Side-chain changes in a minibinder against a DUF4145 domain-containing protein

The target was a DUF4145 domain-containing protein from Paenibacillus.

Target sequence: MDRREELMIRAKKLDERYGDQLEVIANKFEEQYEKFMLETEGENYFQIILRSHLYIEFEMAEILNSKLTHPQELGDKLAFNVALKILLAIGAIPLDLKAPINFLNRIRNKYAHELDFQFDEETFEKFVDTFAIGFDRSVDIYRNGLNDYSLLKSLKQVLFSLWVALIGYRLISEDIATELNNL

Starting binder sequence: MFEKLRKLVDEMREIVKIMANNDGAYIFLDLMEEIIDVYEEDEDDLDDDDIKEMVEALSIVVNLFEKRNLPVLYAYGNPVEEFIKILEEKLN

This is the structural model for those sequences.
């Protein structure tokens, strides 16, 4: 009796303390999710890759700005690979994200510089191979849960998973700062 | 019921490990497990009011967990949906 009542009180206190903040975070994600899905809609591989790369670059910049004391001292136009190196070096994102983000950047650069480049199954399998085991779960869901495998759908899901990793780190960083202040 | 709920909390824990700083998520996961454990200890003696109280407590905590971790749940599957379904079935 008293133990069950104690647990209910703890649940209600967590809701009182964090409920509004978490609602704001969830709503922020929902807004960005709708934009991401709209911007990566369609069947053009280059457009999907380019737009996903832009969304990932934006999230990297936002994480970097939140972690640096004087981010304006880096200037307005930081190269993608330099931003990635800094984020990894200061531990703002896990090392596991290095390989997939670099691979995406190489694919985007191939489209920008090679007129005949085509995204294909072999390239996709190499991309998936850069992910840590946990990150490739969304590819497995599409391949195992549907009668119809689609390279396009699989690519969209993997790009979405990578973007989610970064936006989750941005949003979780804010949440953790709040929790540390209250512990 | 308790075995299924615990398995789903284990799945939630694995998903959180993938991509997020885990400290804030563990508060909710640990509380869900503790609630499950306390009610399971008295499983043979639970009445309808006991189940209703458990469902209320778990619903509060799992909803907070879901809101905190919505991005990874969208990307990697959402065990919260089945967890809530099980809780709602017990209220009938």
């Amino acid at each position: 009796m008293d133990r069950r009542e104690e647990l209910m009180i703890r649940a209600k206190k967590l809701d009182e303390r964090y409920g509004d903040q978490l609602e704001v975070i969830a709503n922020k994600f929902e807004e960005q999710y709708e934009k991401f899905m709209l911007e990566t809609e369609g069947e053009n591989y280059f457009q999907i890759i380019l737009r996903s790369h832009l969304y990932i670059e934006f999230e990297m910049a936002e994480i970097l700005n939140s972690k640096l004391t004087h981010p304006q001292e880096l200037g307005d136009k930081l190269a993608f690979n330099v931003a990635l190196k800094i984020l990894l070096a200061i531990g703002a994102i896990p090392l596991d994200l290095k390989a997939p983000i670099n691979f995406l950047n190489r694919i985007r650069n191939k489209y920008a510089h090679e007129l005949d480049f085509q995204f294909d199954e072999e390239t996709f399998e190499k991309f998936v191979d850069t992910f840590a085991i946990g990150f490739d779960r969304s590819v497995d869901i599409y391949r195992n849960g549907l009668n119809d495998y689609s390279l396009l759908k699989s690519l969209k899901q993997v790009l979405f998973s990578l973007w989610v990793a970064l936006i989750g780190y941005r949003l979780i960083s804010e949440d953790i700062a709040t929790e540390l202040n209250n512990l | 019921m308790f075995e299924k709920l615990r398995k789903l909390v284990d799945e939630m824990r694995e998903i959180v490990k993938i991509m997020a700083n885990n400290d804030g998520a563990y508060i909710f996961l640990d509380l869900m497990e503790e609630i499950i454990d306390v009610y399971e200890e008295d499983e043979d003696d639970l009445d309808d009011d006991d189940i209703k109280e458990m469902v209320e407590a778990l619903s509060i905590v799992v909803n907070l967990f879901e809101k905190r971790n919505l991005p990874v749940l969208y990307a990697y599957g959402n065990p919260v949906e089945e967890f809530i379904k099980i809780l709602e079935e017990k209220l009938n």

All structures and outcomes below are computational predictions, and none was tested experimentally.

The first design combined L31K and Y74N, with a predicted loss in complex formation. Binder Leu31 had rested against target Arg10 and Ala11, whereas lysine put a positive charge beside Arg10, which also lost its salt bridge to binder Glu34. Asn74 still reached target Tyr33 but gave up the tyrosine's contact with Phe29 and hydrogen bond to Glu30. Either change could have been responsible, and the starting design remained the parent sequence.

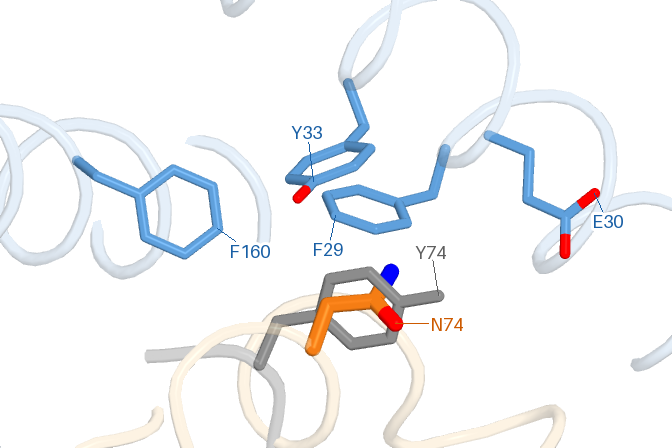
Y74N, with the old side chain in gray, the new one in orange and target Phe29, Glu30, Tyr33 and Phe160 in blue. Each close-up shows one of several predicted models, with close polar atoms joined by dashes; the text counts only contacts that most of the models share.

For M19F with E34Q, the prediction was no difference. In a binder loop, Met19 had only grazed target Tyr169, while phenylalanine met Phe135, Val164 and Ala165. Uncharged Gln34 replaced salt bridges to target Arg3 and Arg10 with a hydrogen bond to Arg3. The effects may have offset each other, and neither change was kept.

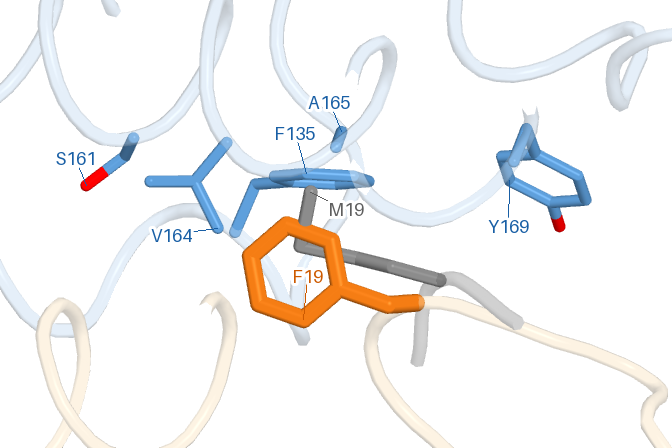
M19F with target Phe135, Val164, Ala165 and Tyr169.

R68A and A75R in the binder's third helix were predicted to disfavor binding. Ala68 preserved the contact with target Leu22. Arg75 reached target Asp136 and Ser161 but lost the alanine's contact with Phe160 and backbone hydrogen bond to Gln157, suggesting that a long, charged side chain fitted poorly there. The parent sequence was retained.

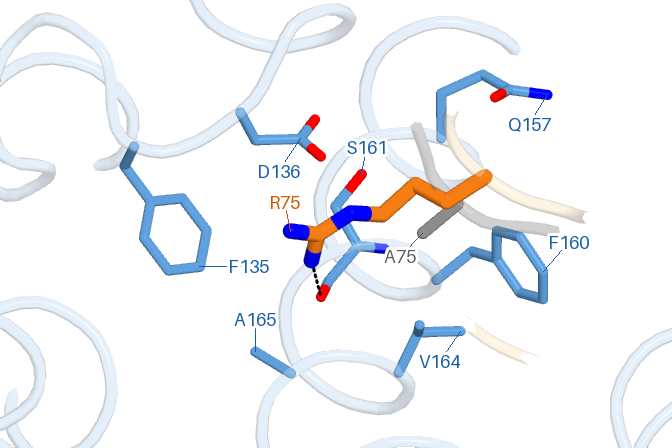
A75R with target Asp136, Gln157, Phe160, Ser161 and Val164.

The I27K and D50K variant was predicted to bind about as well as the parent sequence and was not adopted. Lys27 reached target Leu180, where isoleucine had made no lasting contact. Lys50 turned a salt bridge with target Arg4 into a pairing of like charges, but binder Glu53 took over the bridge, which may have compensated.

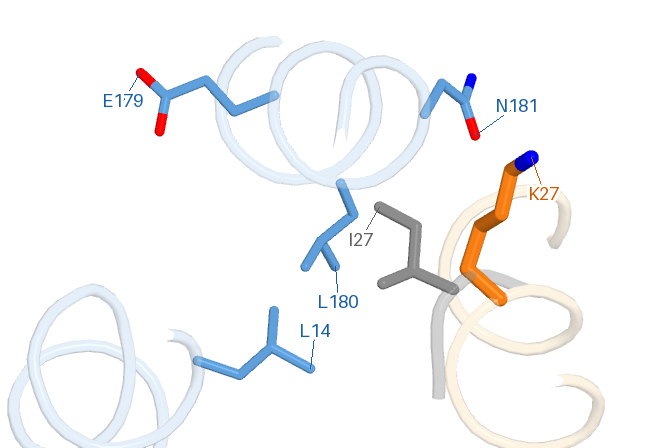
I27K with target Leu14, Glu179 and Leu180.

E53D with R68V had no predicted consequence for complex formation. Either acid at binder position 53 only brushed target Met8, and valine met target Leu22 as arginine had, so that contact apparently did not need a long side chain. The parent sequence stood.

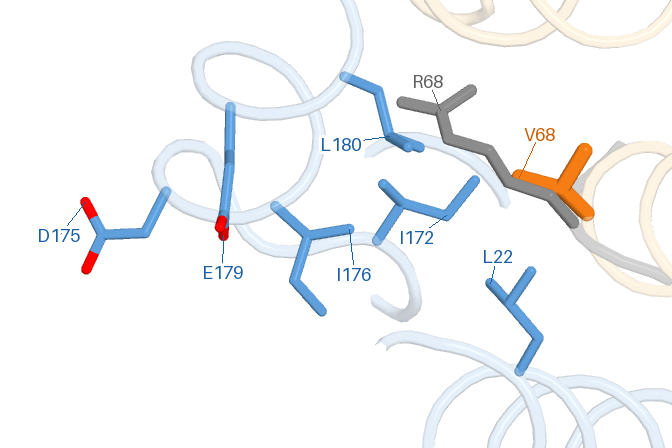
R68V with target Leu22, Ile172 and Leu180.

For the loop changes M19S and N21A, the predicted result was level with the parent sequence, which was kept. Ser19 lost the methionine's marginal contact with target Tyr169, while Ala21 settled against that ring. Asn21 had only skimmed target Ile172, so there was probably little to lose.

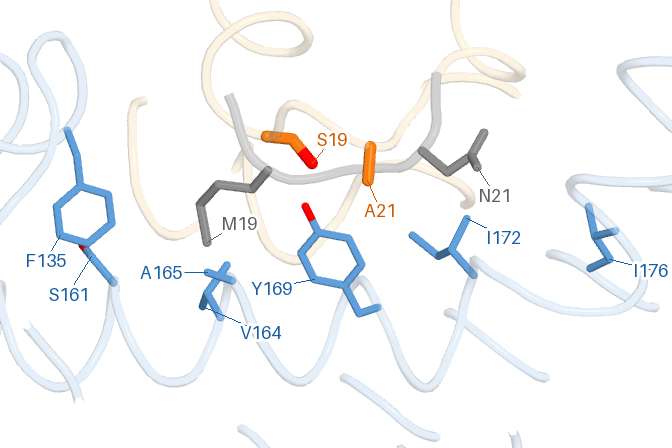
N21A and M19S with target Phe135, Tyr169 and Ile172.

I27V and D42N in the binder's second helix had a neutral predicted influence on binding and were set aside. Val27 gained nonpolar contacts with target Leu14 and Leu180, while Asn42 gave up the salt bridge to target Arg4. That bridge was either dispensable or balanced by the new packing.

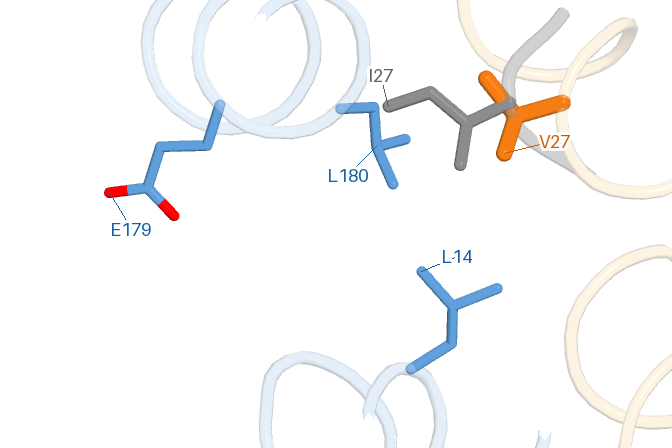
I27V with target Leu14 and Leu180.

The E34Q and L64F variant was predicted to bind less well and was dropped. Gln34 kept only its contact with target Leu7, losing the bridges to Arg3 and Arg10. Phe64 added target Tyr18 and Gly19 to the leucine's contacts with Leu14, Asp15 and Leu22, but binder Ile60 lost touch with Asp15. The larger ring may have crowded this site, although the lost charge pairs could also have contributed.

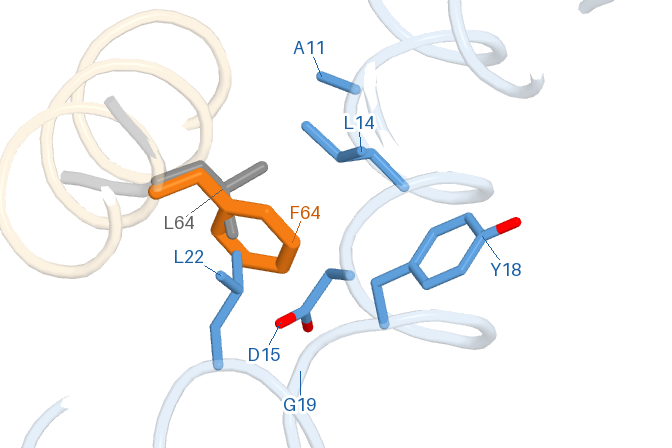
L64F with target Leu14, Asp15, Tyr18, Gly19 and Leu22.

K67Y with A75Y brought a predicted loss in complex formation, leaving the parent sequence in place. Binder Tyr67 still lay along target Leu22, Glu23 and Ala26 but could not form the lysine's salt bridge to Glu23. Tyr75 gained a hydrogen bond to target Ser138 and lost the interactions with Gln157 and Val164. As with arginine, bulk at position 75 was a plausible liability.

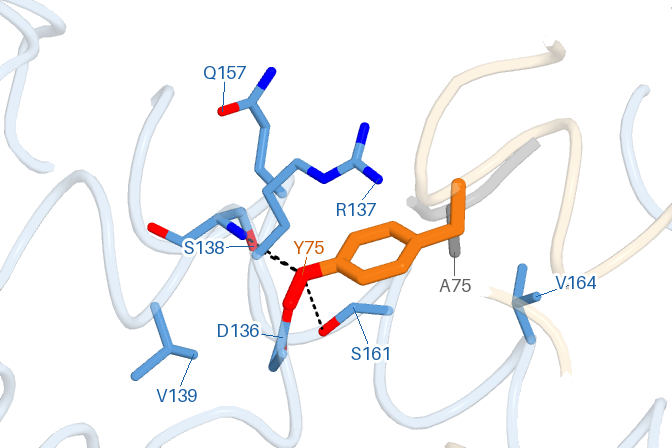
A75Y with target Ser138, Gln157 and Val164.

For D50L with L70H, the prediction was weaker binding, and neither was kept. Leu50 could not pair electrostatically with target Arg4, but binder Glu53 again stepped in. Leu70 had spanned target Ala26, Phe29 and Glu30, whereas the more polar histidine met only Phe29. Since a change at position 50 had been tolerated earlier, this reduced packing seemed the likelier cause.

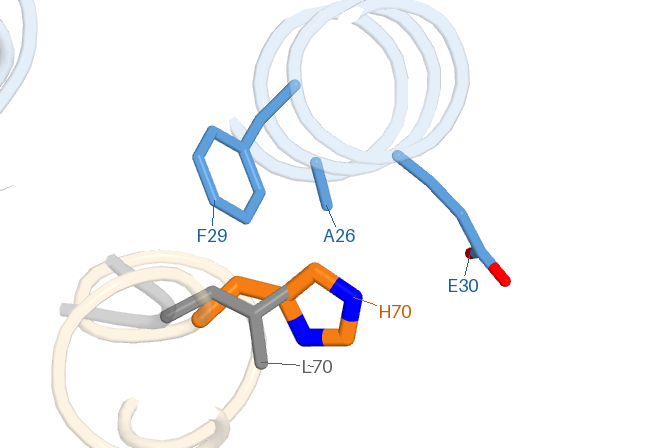
L70H with target Ala26, Phe29 and Glu30.

L46T and R68Y were predicted to favor binding. In a binder loop, threonine's hydroxyl formed a hydrogen bond to target Arg4, which leucine had scarcely reached. Tyr68 kept the contact with target Leu22 and extended to Ile172 and Leu180, a nonpolar surface suited to an aromatic ring. Their contributions could not be separated, and both entered the parent sequence.

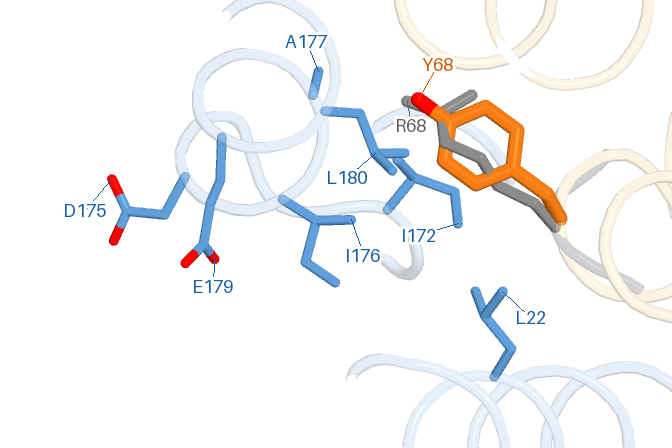
R68Y with target Leu22, Ile172 and Leu180.

The I18Y and Y74R variant was predicted to bind better than this new parent sequence. In the first helix, binder Tyr18 widened the isoleucine's contact with target Arg137 to include Phe135 and Asp136. Arg74 preserved the packing against target Phe29, Tyr33 and Phe160 and turned the hydrogen bond to Glu30 into a salt bridge. Unlike asparagine, it apparently offered both the reach and the charge for this site. Binder Asn21 also gained a hydrogen bond to the backbone of target Ile172. Both changes were carried forward.

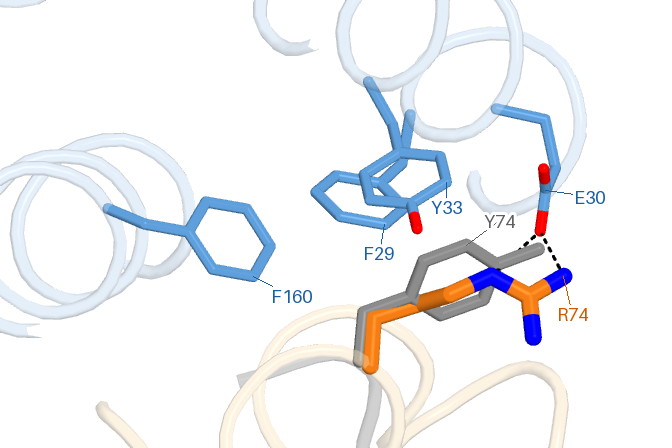
Y74R with target Phe29, Glu30, Tyr33 and Phe160.

I27N with D50G left predicted complex formation essentially unchanged and was not adopted. Binder Ile27, by then against target Leu14, Leu180 and Leu183, gave way to an asparagine that hydrogen-bonded to the Leu180 backbone. Gly50 lost the bridge to target Arg4, again suggesting that the acid was not essential.

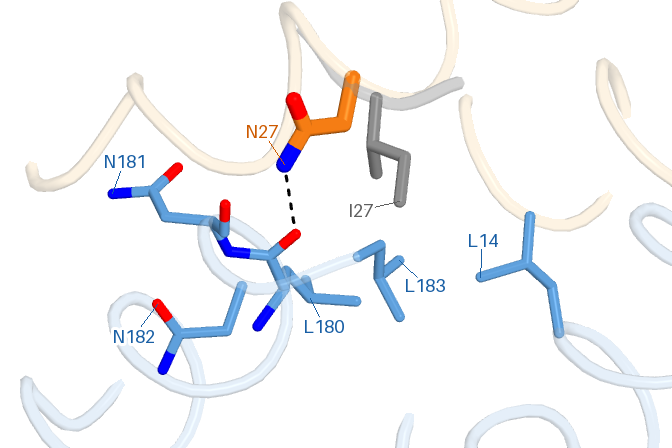
I27N with target Leu14, Leu180 and Leu183.

For D50I with A75P, the prediction was much weaker binding, so the parent sequence stood. Ile50 lost the bridge to target Arg4, and Pro75 kept target Phe160 but lost Val164. The hydrogen bonds from binder Asn21 and Thr46 to the target also disappeared. Proline lacks a backbone amide hydrogen and may have distorted the third helix, though it was not tried alone.

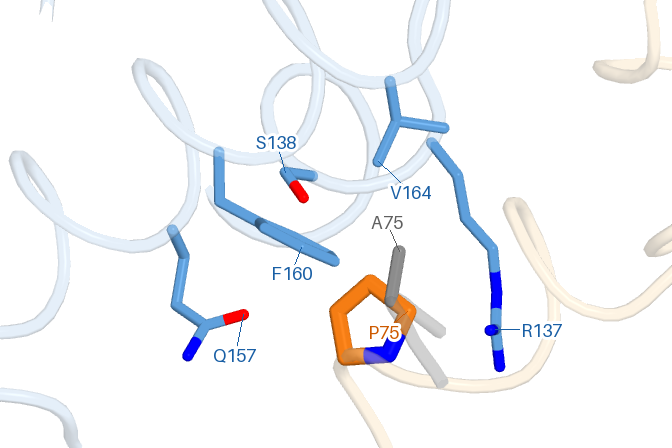
A75P with target Gln157, Phe160 and Val164.

Y68E and A75V in the third helix had a neutral predicted influence on binding and were not kept. Glu68 retained target Leu22 but lost Ile172 and Leu180. Val75 kept target Phe160 and Val164, adding Ser161 and a backbone hydrogen bond to Gln157. A small nonpolar residue thus appeared acceptable at position 75, and either it compensated for the lost ring or Tyr68 mattered less than its contacts implied.

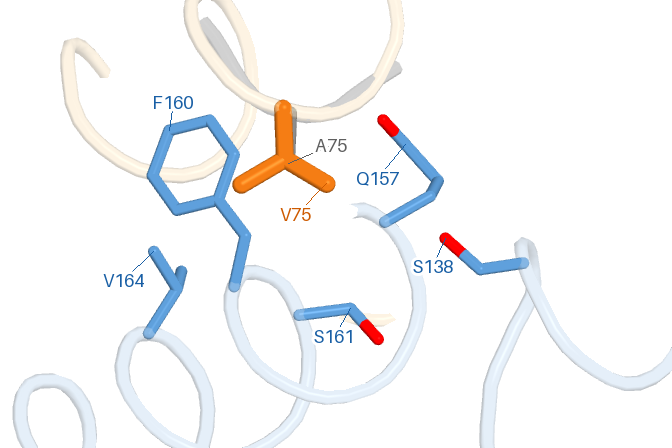
A75V with target Gln157, Phe160, Ser161 and Val164.

The G24I and V38E variant was predicted to bind about the same and was passed over. Ile24 lay against target Ala177, Leu180 and Asn181, which glycine had hardly reached, and Glu38 added a salt bridge to target Arg4. Lost contacts from binder Asn21, Asp23 and Ile27 may have cancelled these additions.

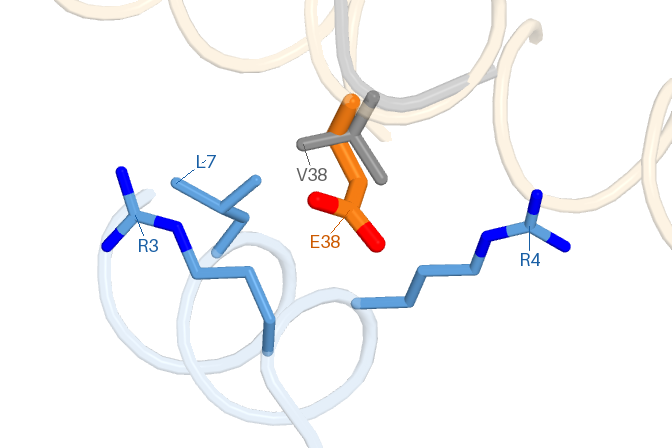
V38E with target Arg3, Arg4 and Leu7.

L31K with Y76L caused a large predicted loss in complex formation and was discarded. Lys31 again placed a like charge near target Arg10. Binder Tyr76 had hydrogen-bonded to target Arg137 and lain against Arg137, Ser138 and Ser161, whereas leucine met only Ser138. Binder Tyr18 lost Arg137 as well, suggesting that disruption of this patch compounded the repulsion.

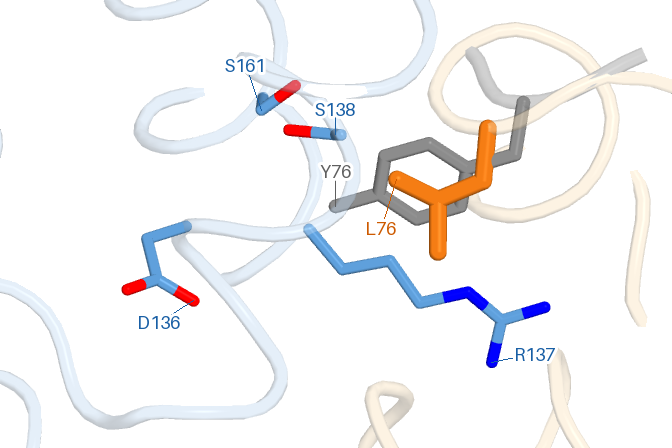
Y76L with target Arg137, Ser138 and Ser161.

For N21Y with N22S, the prediction was stronger binding, and both were kept. Binder Tyr21 gave up the hydrogen bond to the target Ile172 backbone but formed one to target Lys67, and it added Tyr169 to the contacts with Ile172, Glu174 and Ala177. Neither residue at binder position 22 made lasting contact with the target, so the tyrosine was the likelier contributor, although it was not isolated.

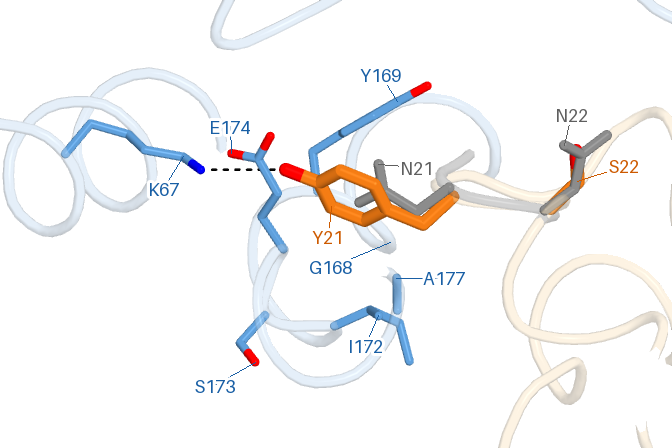
N21Y and N22S with target Lys67, Tyr169, Ile172, Glu174 and Ala177.

The best design overall carried I18Y, N21Y, N22S, L46T, R68Y and Y74R. It was predicted to bind far better than the starting design, with a confidently modelled interface.

Final binder sequence: MFEKLRKLVDEMREIVKYMAYSDGAYIFLDLMEEIIDVYEEDEDDTDDDDIKEMVEALSIVVNLFEKYNLPVLRAYGNPVEEFIKILEEKLN

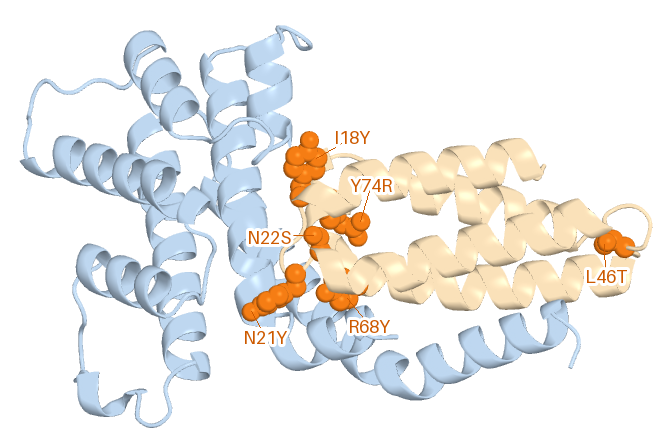
The final complex, with the target in pale blue, the binder in pale orange and side chains that differ from the start as orange spheres.

Because changes came in pairs, the preferences of single positions remained inferences. The predictions favored leucines at binder positions 31, 64 and 70, facing target Ala11, Leu14 and Phe29, respectively, and a small residue such as alanine or valine at position 75, facing Phe160 and Val164. They favored complementary charges, with binder Glu34 opposite target Arg3 and Arg10, binder Lys67 opposite Glu23 and binder Arg74 opposite Glu30. Tyrosines suited binder positions 18 and 76 around target Arg137 and position 21 near target Tyr169 and Ile172. Binder Thr46 beside target Arg4 and Tyr68 beside target Leu22 were favored together, although position 68 also accepted other residues, as did 19, 27 and 50. On these predictions, the features to avoid were a positive charge at binder position 31, bulk at 64 or 75, proline at 75, histidine at 70, a short polar side chain at 74 and loss of the tyrosine at 76.